Interviewer: The target is a glutaredoxin from Candidatus Woesearchaeota archaeon, and the binder is a nanobody, with both chains numbered sequentially from their first residue.
Target sequence: MVHNITLYQFEDCPFCAKVRAKLEELNLEYEKVNVSRDREDETRVVLREKSNVSTVPVIDIDGEFIGDSDPIIQKLESMG
Starting nanobody: QVQLVESGGGLVQAGGSLRLSCVVSGSFTGVLRRGWYRQAPGKQRELVAAILPNLGSVYVDSVKGRFTISKDNAKKTVYLQMNSLKPEDTADYFCNLKLNDSSNEDVWGQGTQVTVSS

Predicted starting complex, target first:
Amino acid sequence: MVHNITLYQFEDCPFCAKVRAKLEELNLEYEKVNVSRDREDETRVVLREKSNVSTVPVIDIDGEFIGDSDPIIQKLESMG
Amino acid sequence: QVQLVESGGGLVQAGGSLRLSCVVSGSFTGVLRRGWYRQAPGKQRELVAAILPNLGSVYVDSVKGRFTISKDNAKKTVYLQMNSLKPEDTADYFCNLKLNDSSNEDVWGQGTQVTVSS
């Protein structure tokens, strides 16, 4: 089963690293997008509107936006 | 290195249309944002429109319904279709890419002037 997955993240964020590790463990292909640390950047504003969280990581799985690493990992495990 | 070249600006009557083009050259690994910005004399540069990969397009309120940003990946070109132009749209228009690399580098074109006369 092929999913369209995008991870919005910082490279040096420990919670983002947890999500990346889970994606790799489950052999799920994804696009990694580095976002601005400025929470008023256009991408950050849109992510907050879609996910209802203001932080990273945020994942987009087939159009469903999920924030916070623990809910993300729970969702990924249900897919694998 | 990445370079941007804008074209399509000029003098137009209020109510008219222009199509701006931005040809992208060079190599890069990914893009966080493709955008058009504008700067009128004595004012700060402001976002006009942007394509946010996987998140859609955004517009400043003053141009919603009149301007459309689009891209053609085969031609490495970003477009801004500008309809129903008003004198307040008069500005230098700049193409921008924000790169998806460790620095999140902004790359800017040199601009193309749009002048809307009443």

Designer: The structures and the effects on binding discussed here all come from a structure prediction model scoring the interface; none of them was measured in a laboratory.

Interviewer: The first round tries K98E, in CDR3 of the nanobody. What happens?

Designer: The predicted effect is strongly negative, so the parent sequence stays as it is. The binder's Lys98 makes only slight contact with the target's Asp41. Glutamate reverses the charge, and the model no longer places the complex with confidence, so no new contacts can be read. A likely reason is repulsion: a negative side chain is a poor neighbor for an aspartate.

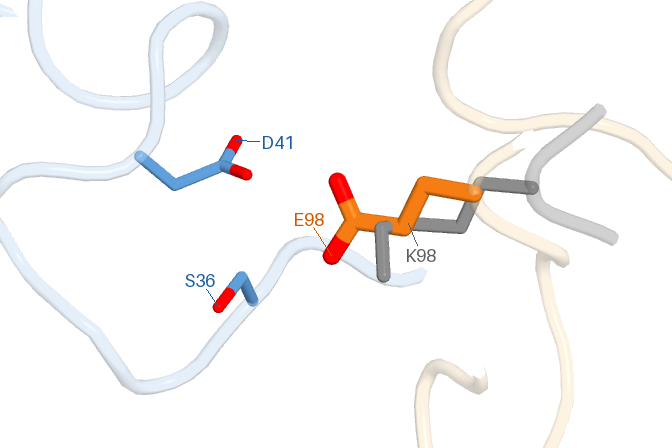
K98E in the binder, near target residues Ser36 and Asp41, with the old side chain gray, the new one orange and the target's residues blue. Here and below, any dashes link polar atoms that lie close in one sampled model; only those that persist from model to model count as bonds in the text.

Interviewer: Next is N104R, also in CDR3.

Designer: It is disfavored by the calculation, and the parent sequence is kept. Asn104 lightly touches Asn34 and Val35 of the target. With arginine there, the predicted placement becomes too uncertain to interpret. Arginine is much longer and carries a charge, and this spot may have little room or use for either.

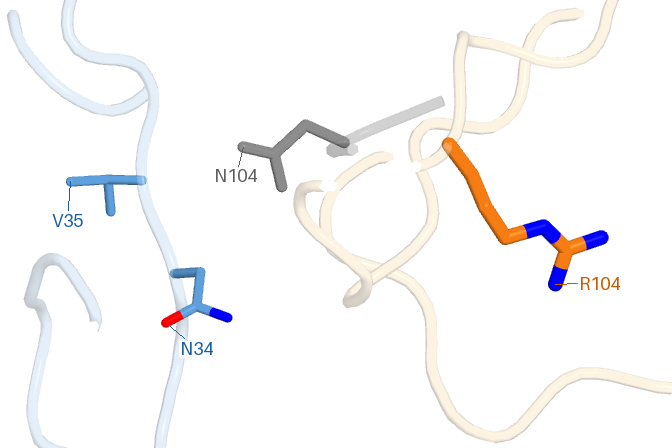
N104R in the binder, laid onto the earlier design's pose, near target residues Asn34 and Val35.

Interviewer: The following round puts an aromatic residue into the same loop: N100Y.

Designer: This one underperforms in silico, and the parent sequence does not change. The side chain of Asn100 hydrogen-bonds to the backbone of the target's Asn34. The tyrosine variant has no reliably modelled pose, so there is no sign that this bond survives. Tyrosine can also hydrogen-bond, but it is far bulkier, and size is the more probable problem.

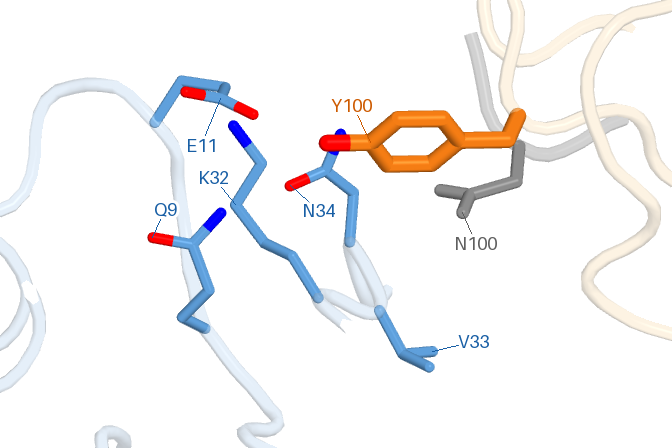
N100Y in the binder, laid onto the earlier design's pose, near target residues Gln9, Glu11, Lys32, Val33 and Asn34.

Interviewer: Now CDR2, with V58T, a swap between side chains of similar size.

Designer: It is computed to be unfavorable, and the parent sequence stands. Val58 grazes the target's Val46, one aliphatic side chain beside another. Threonine keeps the branched shape but swaps a methyl for a hydroxyl, and confidence in the pose is lost. The added polarity next to Val46 may be what hurts, though so light a contact is thin evidence.

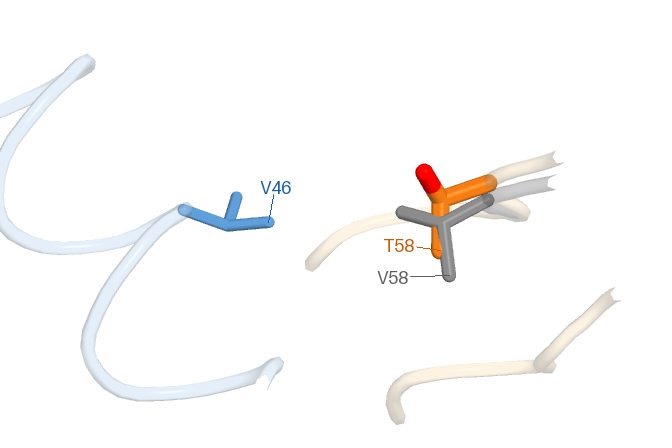
V58T in the binder, near target residue Val46.

Interviewer: The next round combines four substitutions: G30S/P53R/N54H/S102P. They fall in CDR1, CDR2 (two of them) and CDR3.

Designer: The predicted effect is strongly positive, and all four are carried into a new parent sequence. Pro53 had only a light contact with the target's Tyr8; Arg53 forms a salt bridge with Glu31. His54 keeps the hydrogen bond that Asn54 made to Glu31 and also lies against that residue. Pro102 now rests on Glu11, where Ser102 had no steady contact. Residue 30 has none before or after. Elsewhere, Leu32 moves from Asn34 to Thr43, and Asn104 gains a hydrogen bond to the backbone of Asn34. A positive charge facing Glu31 makes good chemical sense, but this round cannot divide the credit among the four.

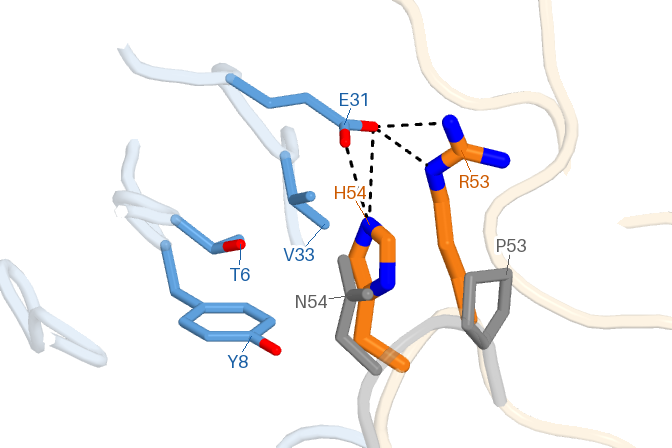
P53R/N54H in the binder, near target residues Thr6, Tyr8, Glu31 and Val33.

Interviewer: On that new parent sequence, the next substitution is L52Q, in CDR2.

Designer: It ranks much lower in the calculation and is not kept. Leu52 sits against Glu42 and Val46 of the target. Glutamine is of comparable size but polar, and the model loses its confident placement. The inference is that this position needs a greasy side chain to cover Val46.

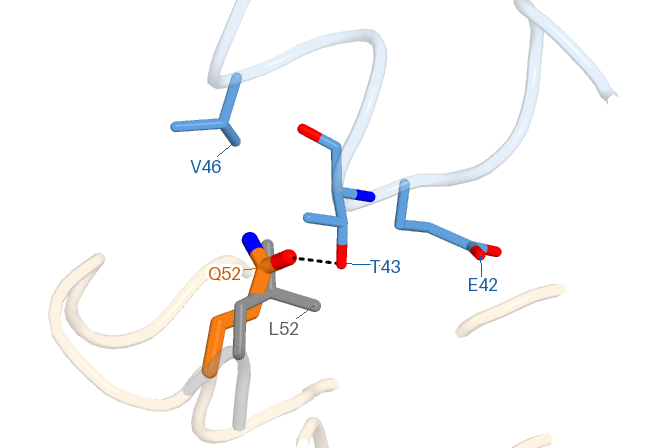
L52Q in the binder, near target residues Glu42, Thr43 and Val46.

Interviewer: Back to CDR3 for D101T.

Designer: The calculation favors it, and Thr101 joins the parent sequence. Its own contact hardly explains why, since aspartate and threonine both just brush the target's Asn34. The visible change is next door: Asn100 adds hydrogen bonds to the backbone of Lys32 and to Asn34, while Asn104 loses its contact with Ser36. Removing a negative charge may let the loop settle better, but that is a tentative reading.

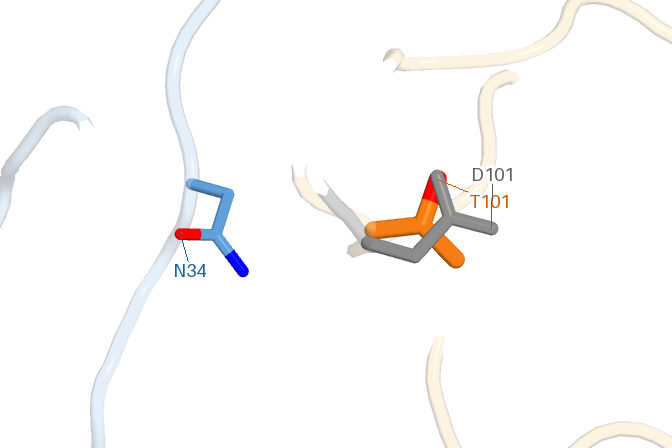
D101T in the binder, near target residue Asn34.

Interviewer: Another combined round: R33H/L52S/P102T/N104L, spanning all three CDRs.

Designer: Together they are strongly disfavored by the calculation, and the parent sequence remains. Before the change, Arg33 forms salt bridges with Asp41 and Glu42, Leu52 covers Glu42 and Val46, Pro102 rests on Glu11, and Asn104 hydrogen-bonds to the backbone of Asn34 and Ser36. Afterwards no contact can be read with confidence. Losing the greasy Leu52 is a plausible contributor, given the L52Q result, but the round does not isolate any of the four.

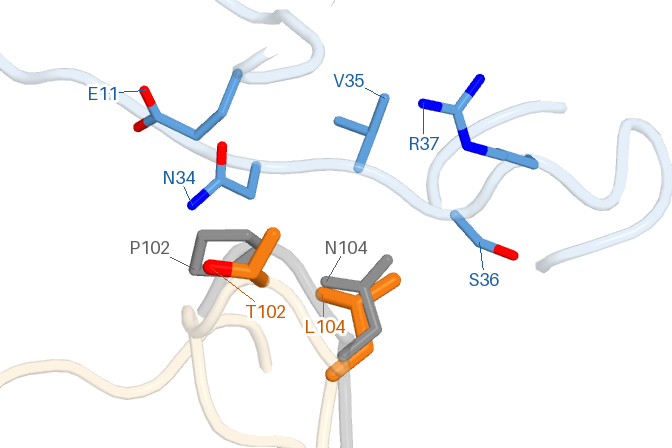
P102T/N104L in the binder, near target residues Glu11, Asn34, Val35, Ser36 and Arg37.

Interviewer: K98E now returns, this time on the improved parent sequence.

Designer: It underperforms in silico here too, and Lys98 stays. This time the pose can be read, and it shows Glu98 close to Asp41, two negative charges side by side. Leu32 also loses its contacts with Val35 and Thr43, and His54 no longer lies against Glu31, while Leu55 gains Leu47. Repulsion from Asp41 fits both appearances of this substitution.

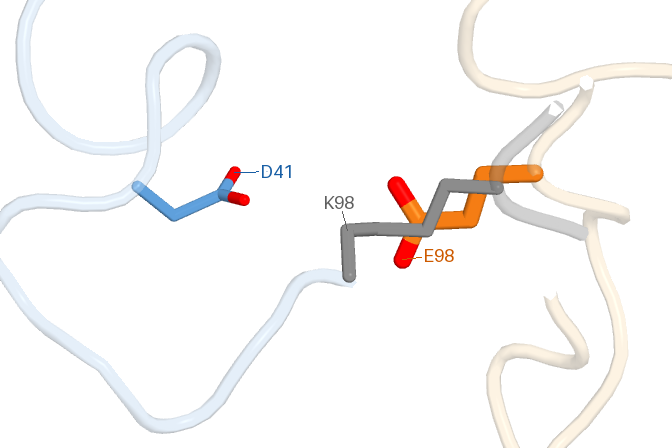
K98E in the binder, on the later parent sequence, near target residue Asp41.

Interviewer: Next comes L55T, in CDR2.

Designer: The predicted effect is strongly negative, and the parent sequence is unchanged. Leu55 is buried among Tyr8, Val46, Lys50 and Phe65 of the target. With threonine, no trustworthy pose emerges. Threonine is shorter and more polar, so it probably fills this largely hydrophobic patch poorly.

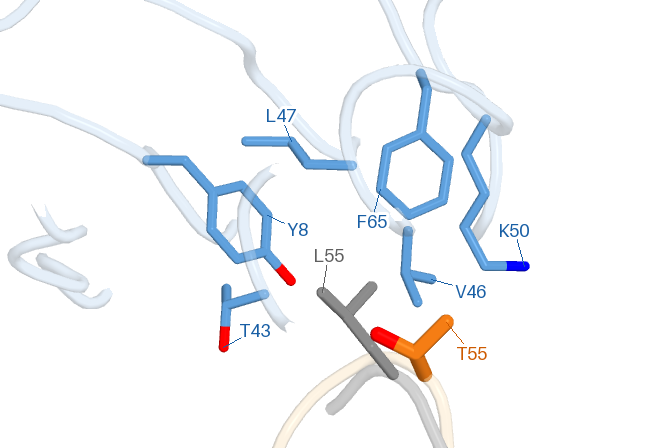
L55T in the binder, laid onto the earlier design's pose, near target residues Tyr8, Thr43, Val46, Leu47, Lys50 and Phe65.

Interviewer: In CDR1, the round after that tests R33Y.

Designer: It is computed to be unfavorable, so Arg33 is retained. The arginine's salt bridges to Asp41 and Glu42 give way to a hydrogen bond and packing against Asp41 alone. Tyrosine is neutral and cannot answer the two acids with a charge, which may account for the loss.

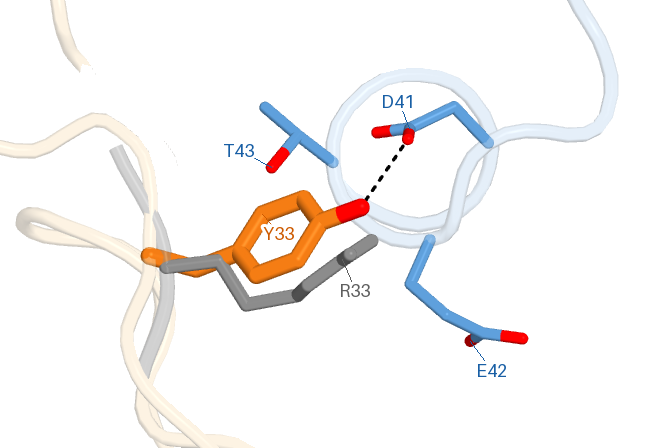
R33Y in the binder, near target residues Asp41, Glu42 and Thr43.

Interviewer: Four substitutions again: R33L/H54N/L55M/N100S. H54N restores the starting residue at that position.

Designer: The set ranks much lower in silico, and none of it is adopted. The parent sequence has Arg33 bridging to Asp41 and Glu42, His54 engaging Glu31, Leu55 in its hydrophobic patch, and Asn100 hydrogen-bonding to Asn34 and to the backbone of Lys32 and Asn34. The variant's pose is too uncertain to show what remains. Several established contacts are disturbed at once, so the blame cannot be assigned.

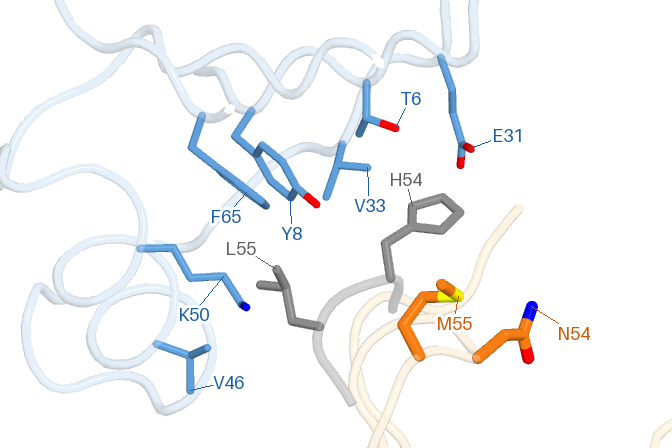
H54N/L55M in the binder, laid onto the earlier design's pose, near target residues Thr6, Tyr8, Glu31, Val33, Val46, Lys50 and Phe65.

Interviewer: Position 98 comes up once more, with K98Y.

Designer: It is strongly disfavored by the calculation, and lysine stays. Tyr98 does find a contact, against the target's Ser36, but gives up the positive charge near Asp41. Around it, Leu32 trades Val35 and Thr43 for Val33, Leu55 gains Leu47, and Asn100 loses its hydrogen bond to the side chain of Asn34. Glutamate and tyrosine both remove the positive charge, and that shared loss is the simplest explanation.

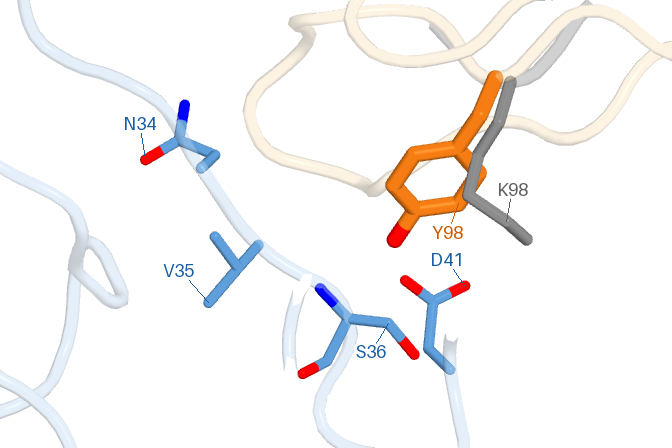
K98Y in the binder, near target residues Asn34, Val35, Ser36 and Asp41.

Interviewer: Then L52S/L55A/V58Y/N100I, three in CDR2 and one in CDR3.

Designer: The predicted effect is strongly negative, and the parent sequence carries on. Leu52 and Leu55 supply much of the greasy contact with the target, Val58 touches Val46 lightly, and Asn100 provides hydrogen bonds. No confident placement remains to compare with. Serine and alanine both cut back hydrophobic bulk, which probably hurts, but the four effects cannot be separated.

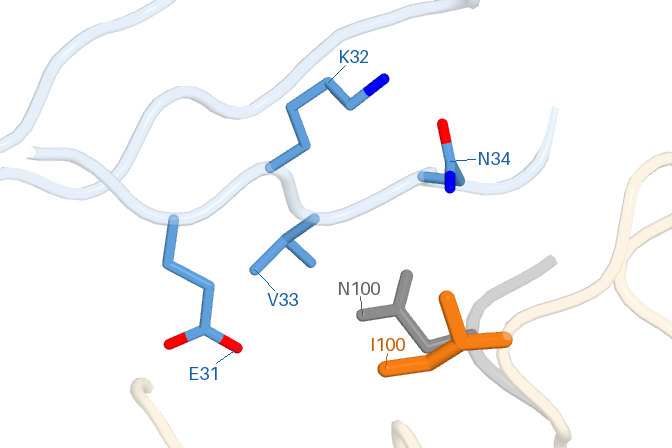
N100I in the binder, laid onto the earlier design's pose, near target residues Glu31, Lys32, Val33 and Asn34.

Interviewer: A conservative substitution in CDR1 follows: L32V.

Designer: It outperforms the parent sequence in silico by a wide margin, and Val32 is carried forward. Leu32 rested on Val35 and Thr43; Val32 rests on Val33 instead. Leu55 also reaches Leu47 and Asn104 touches Val35, though His54 stops packing against Glu31. The shorter, branched side chain may simply fit better against Val33. Still, the contact changes look modest beside so large a predicted gain.

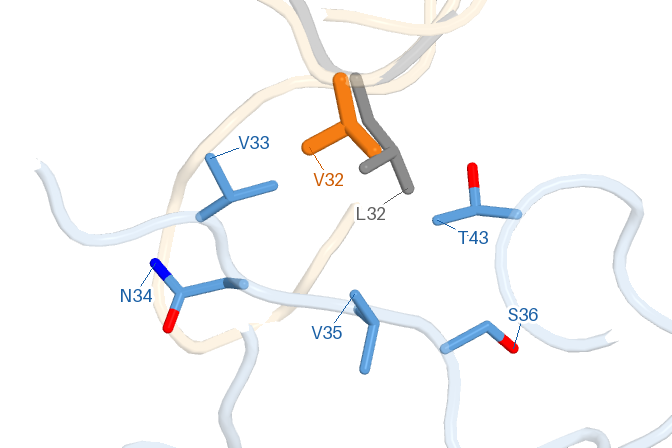
L32V in the binder, near target residues Val33, Asn34, Val35, Ser36 and Thr43.

Interviewer: With Val32 in the parent sequence, the next round is S103D, in CDR3.

Designer: The predicted effect is close to neutral, and serine is kept. Neither Ser103 nor Asp103 has a steady contact with the target. Asn104 picks up packing against Ser36, without a noticeable benefit. A side chain that meets nothing on the target has little to gain or lose there.

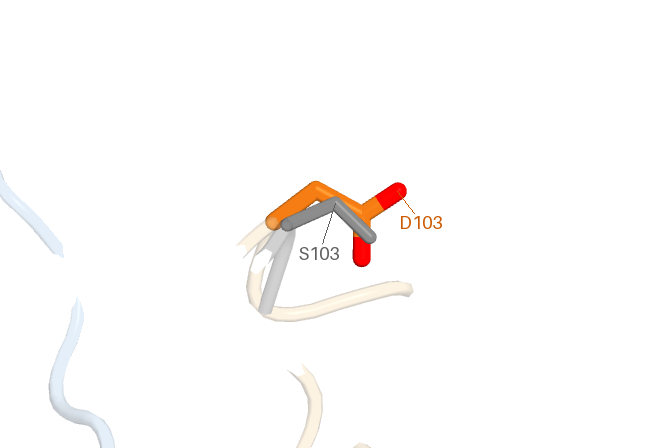
S103D in the binder, with no target residue close enough to be drawn.

Interviewer: R33G removes the side chain at position 33 altogether.

Designer: It ranks about level with the parent sequence in the calculation, so Arg33 stays. Gly33 has no steady contact, and the salt bridges to Asp41 and Glu42 vanish. However, Lys98 now forms its own salt bridge with Asp41, while Val58 loses its contact with Glu42. Lys98 may be compensating for the missing arginine, something not seen with R33Y.

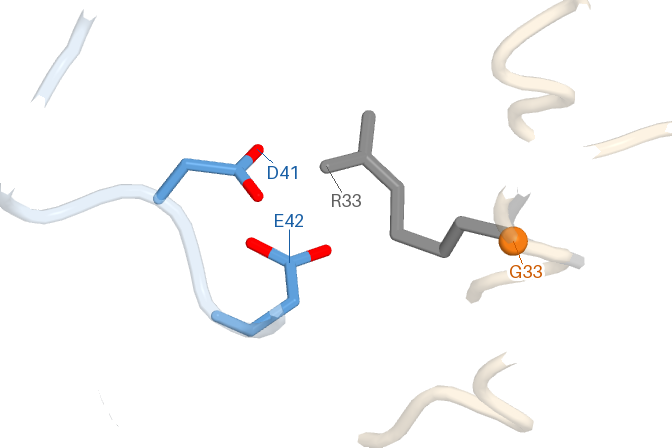
R33G in the binder, near target residues Asp41 and Glu42.

Interviewer: Last, R53P puts the starting residue back at position 53, in CDR2.

Designer: It is computed to be strongly unfavorable, and Arg53 is kept. The salt bridge with Glu31 disappears, leaving Pro53 with a slight touch on Tyr8. His54 packs against Glu31 again and Asn104 gains Ser36, but Val58 loses Glu42. Proline has no charge to offer Glu31, the likeliest cause. This round also isolates position 53, which supports arginine as a real contributor to the earlier four-part gain.

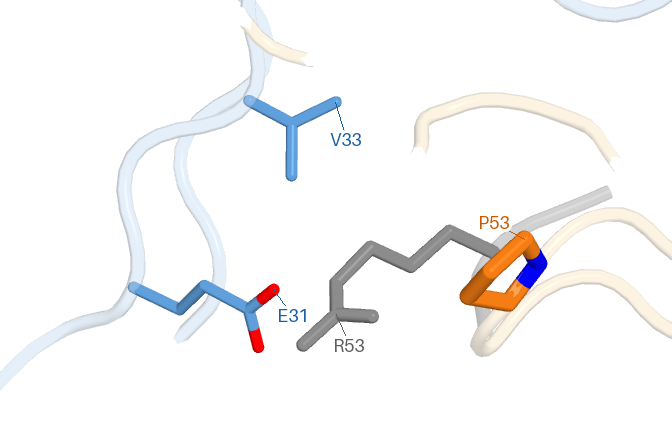
R53P in the binder, near target residues Glu31 and Val33.

Interviewer: So which design ends up on top?

Designer: The parent sequence that holds after R53P is the overall best, predicted to be far better than the start. It carries G30S, L32V, P53R, N54H, D101T and S102P.
Final nanobody: QVQLVESGGGLVQAGGSLRLSCVVSGSFTSVVRRGWYRQAPGKQRELVAAILRHLGSVYVDSVKGRFTISKDNAKKTVYLQMNSLKPEDTADYFCNLKLNTPSNEDVWGQGTQVTVSS

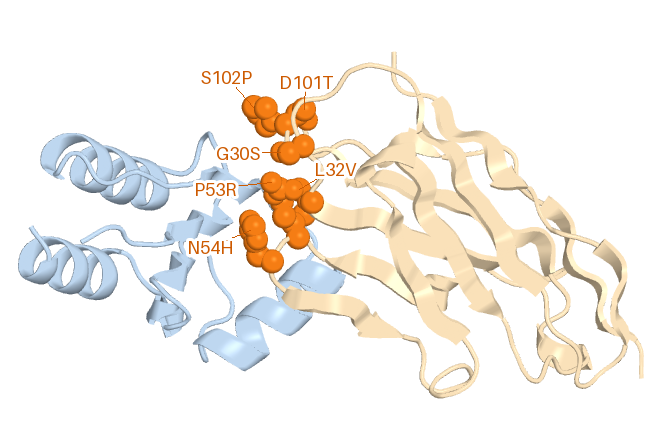
The whole final complex, with the target in pale blue, the binder in pale orange, and the side chains that differ from the start as orange spheres.

Interviewer: What does this target want from a binder, then?

Designer: The predictions favor a greasy center with charge and hydrogen bonds around it. Leucine suits positions 52 and 55, where it covers Val46 and, from position 55, also Tyr8, Leu47, Lys50 and Phe65; polar replacements tested singly at each do badly. Valine is favored at 32, and also at 58, where threonine is worse.

Around that center, the target's acids call for positive charge. Arg53 pairs with Glu31, and proline there is costly. Lys98 belongs near Asp41, since glutamate and tyrosine both fail. Arg33 bridges Asp41 and Glu42 but looks less essential: glycine is tolerated, tyrosine is not.

In CDR3, the predictions favor keeping asparagine at 100 and 104, where it hydrogen-bonds along the Lys32 to Ser36 strand and loop. Tyrosine at 100 and arginine at 104 are unfavorable; the other replacements came only in combinations. Threonine at 101 helps, for reasons the contacts leave partly open. Ser30, His54 and Pro102 arrived together, so their separate worth is unknown, and position 103 seems indifferent to aspartate.

What to avoid, then, is negative charge near Asp41, polar side chains in the leucine patch, and bulk where Asn100 sits.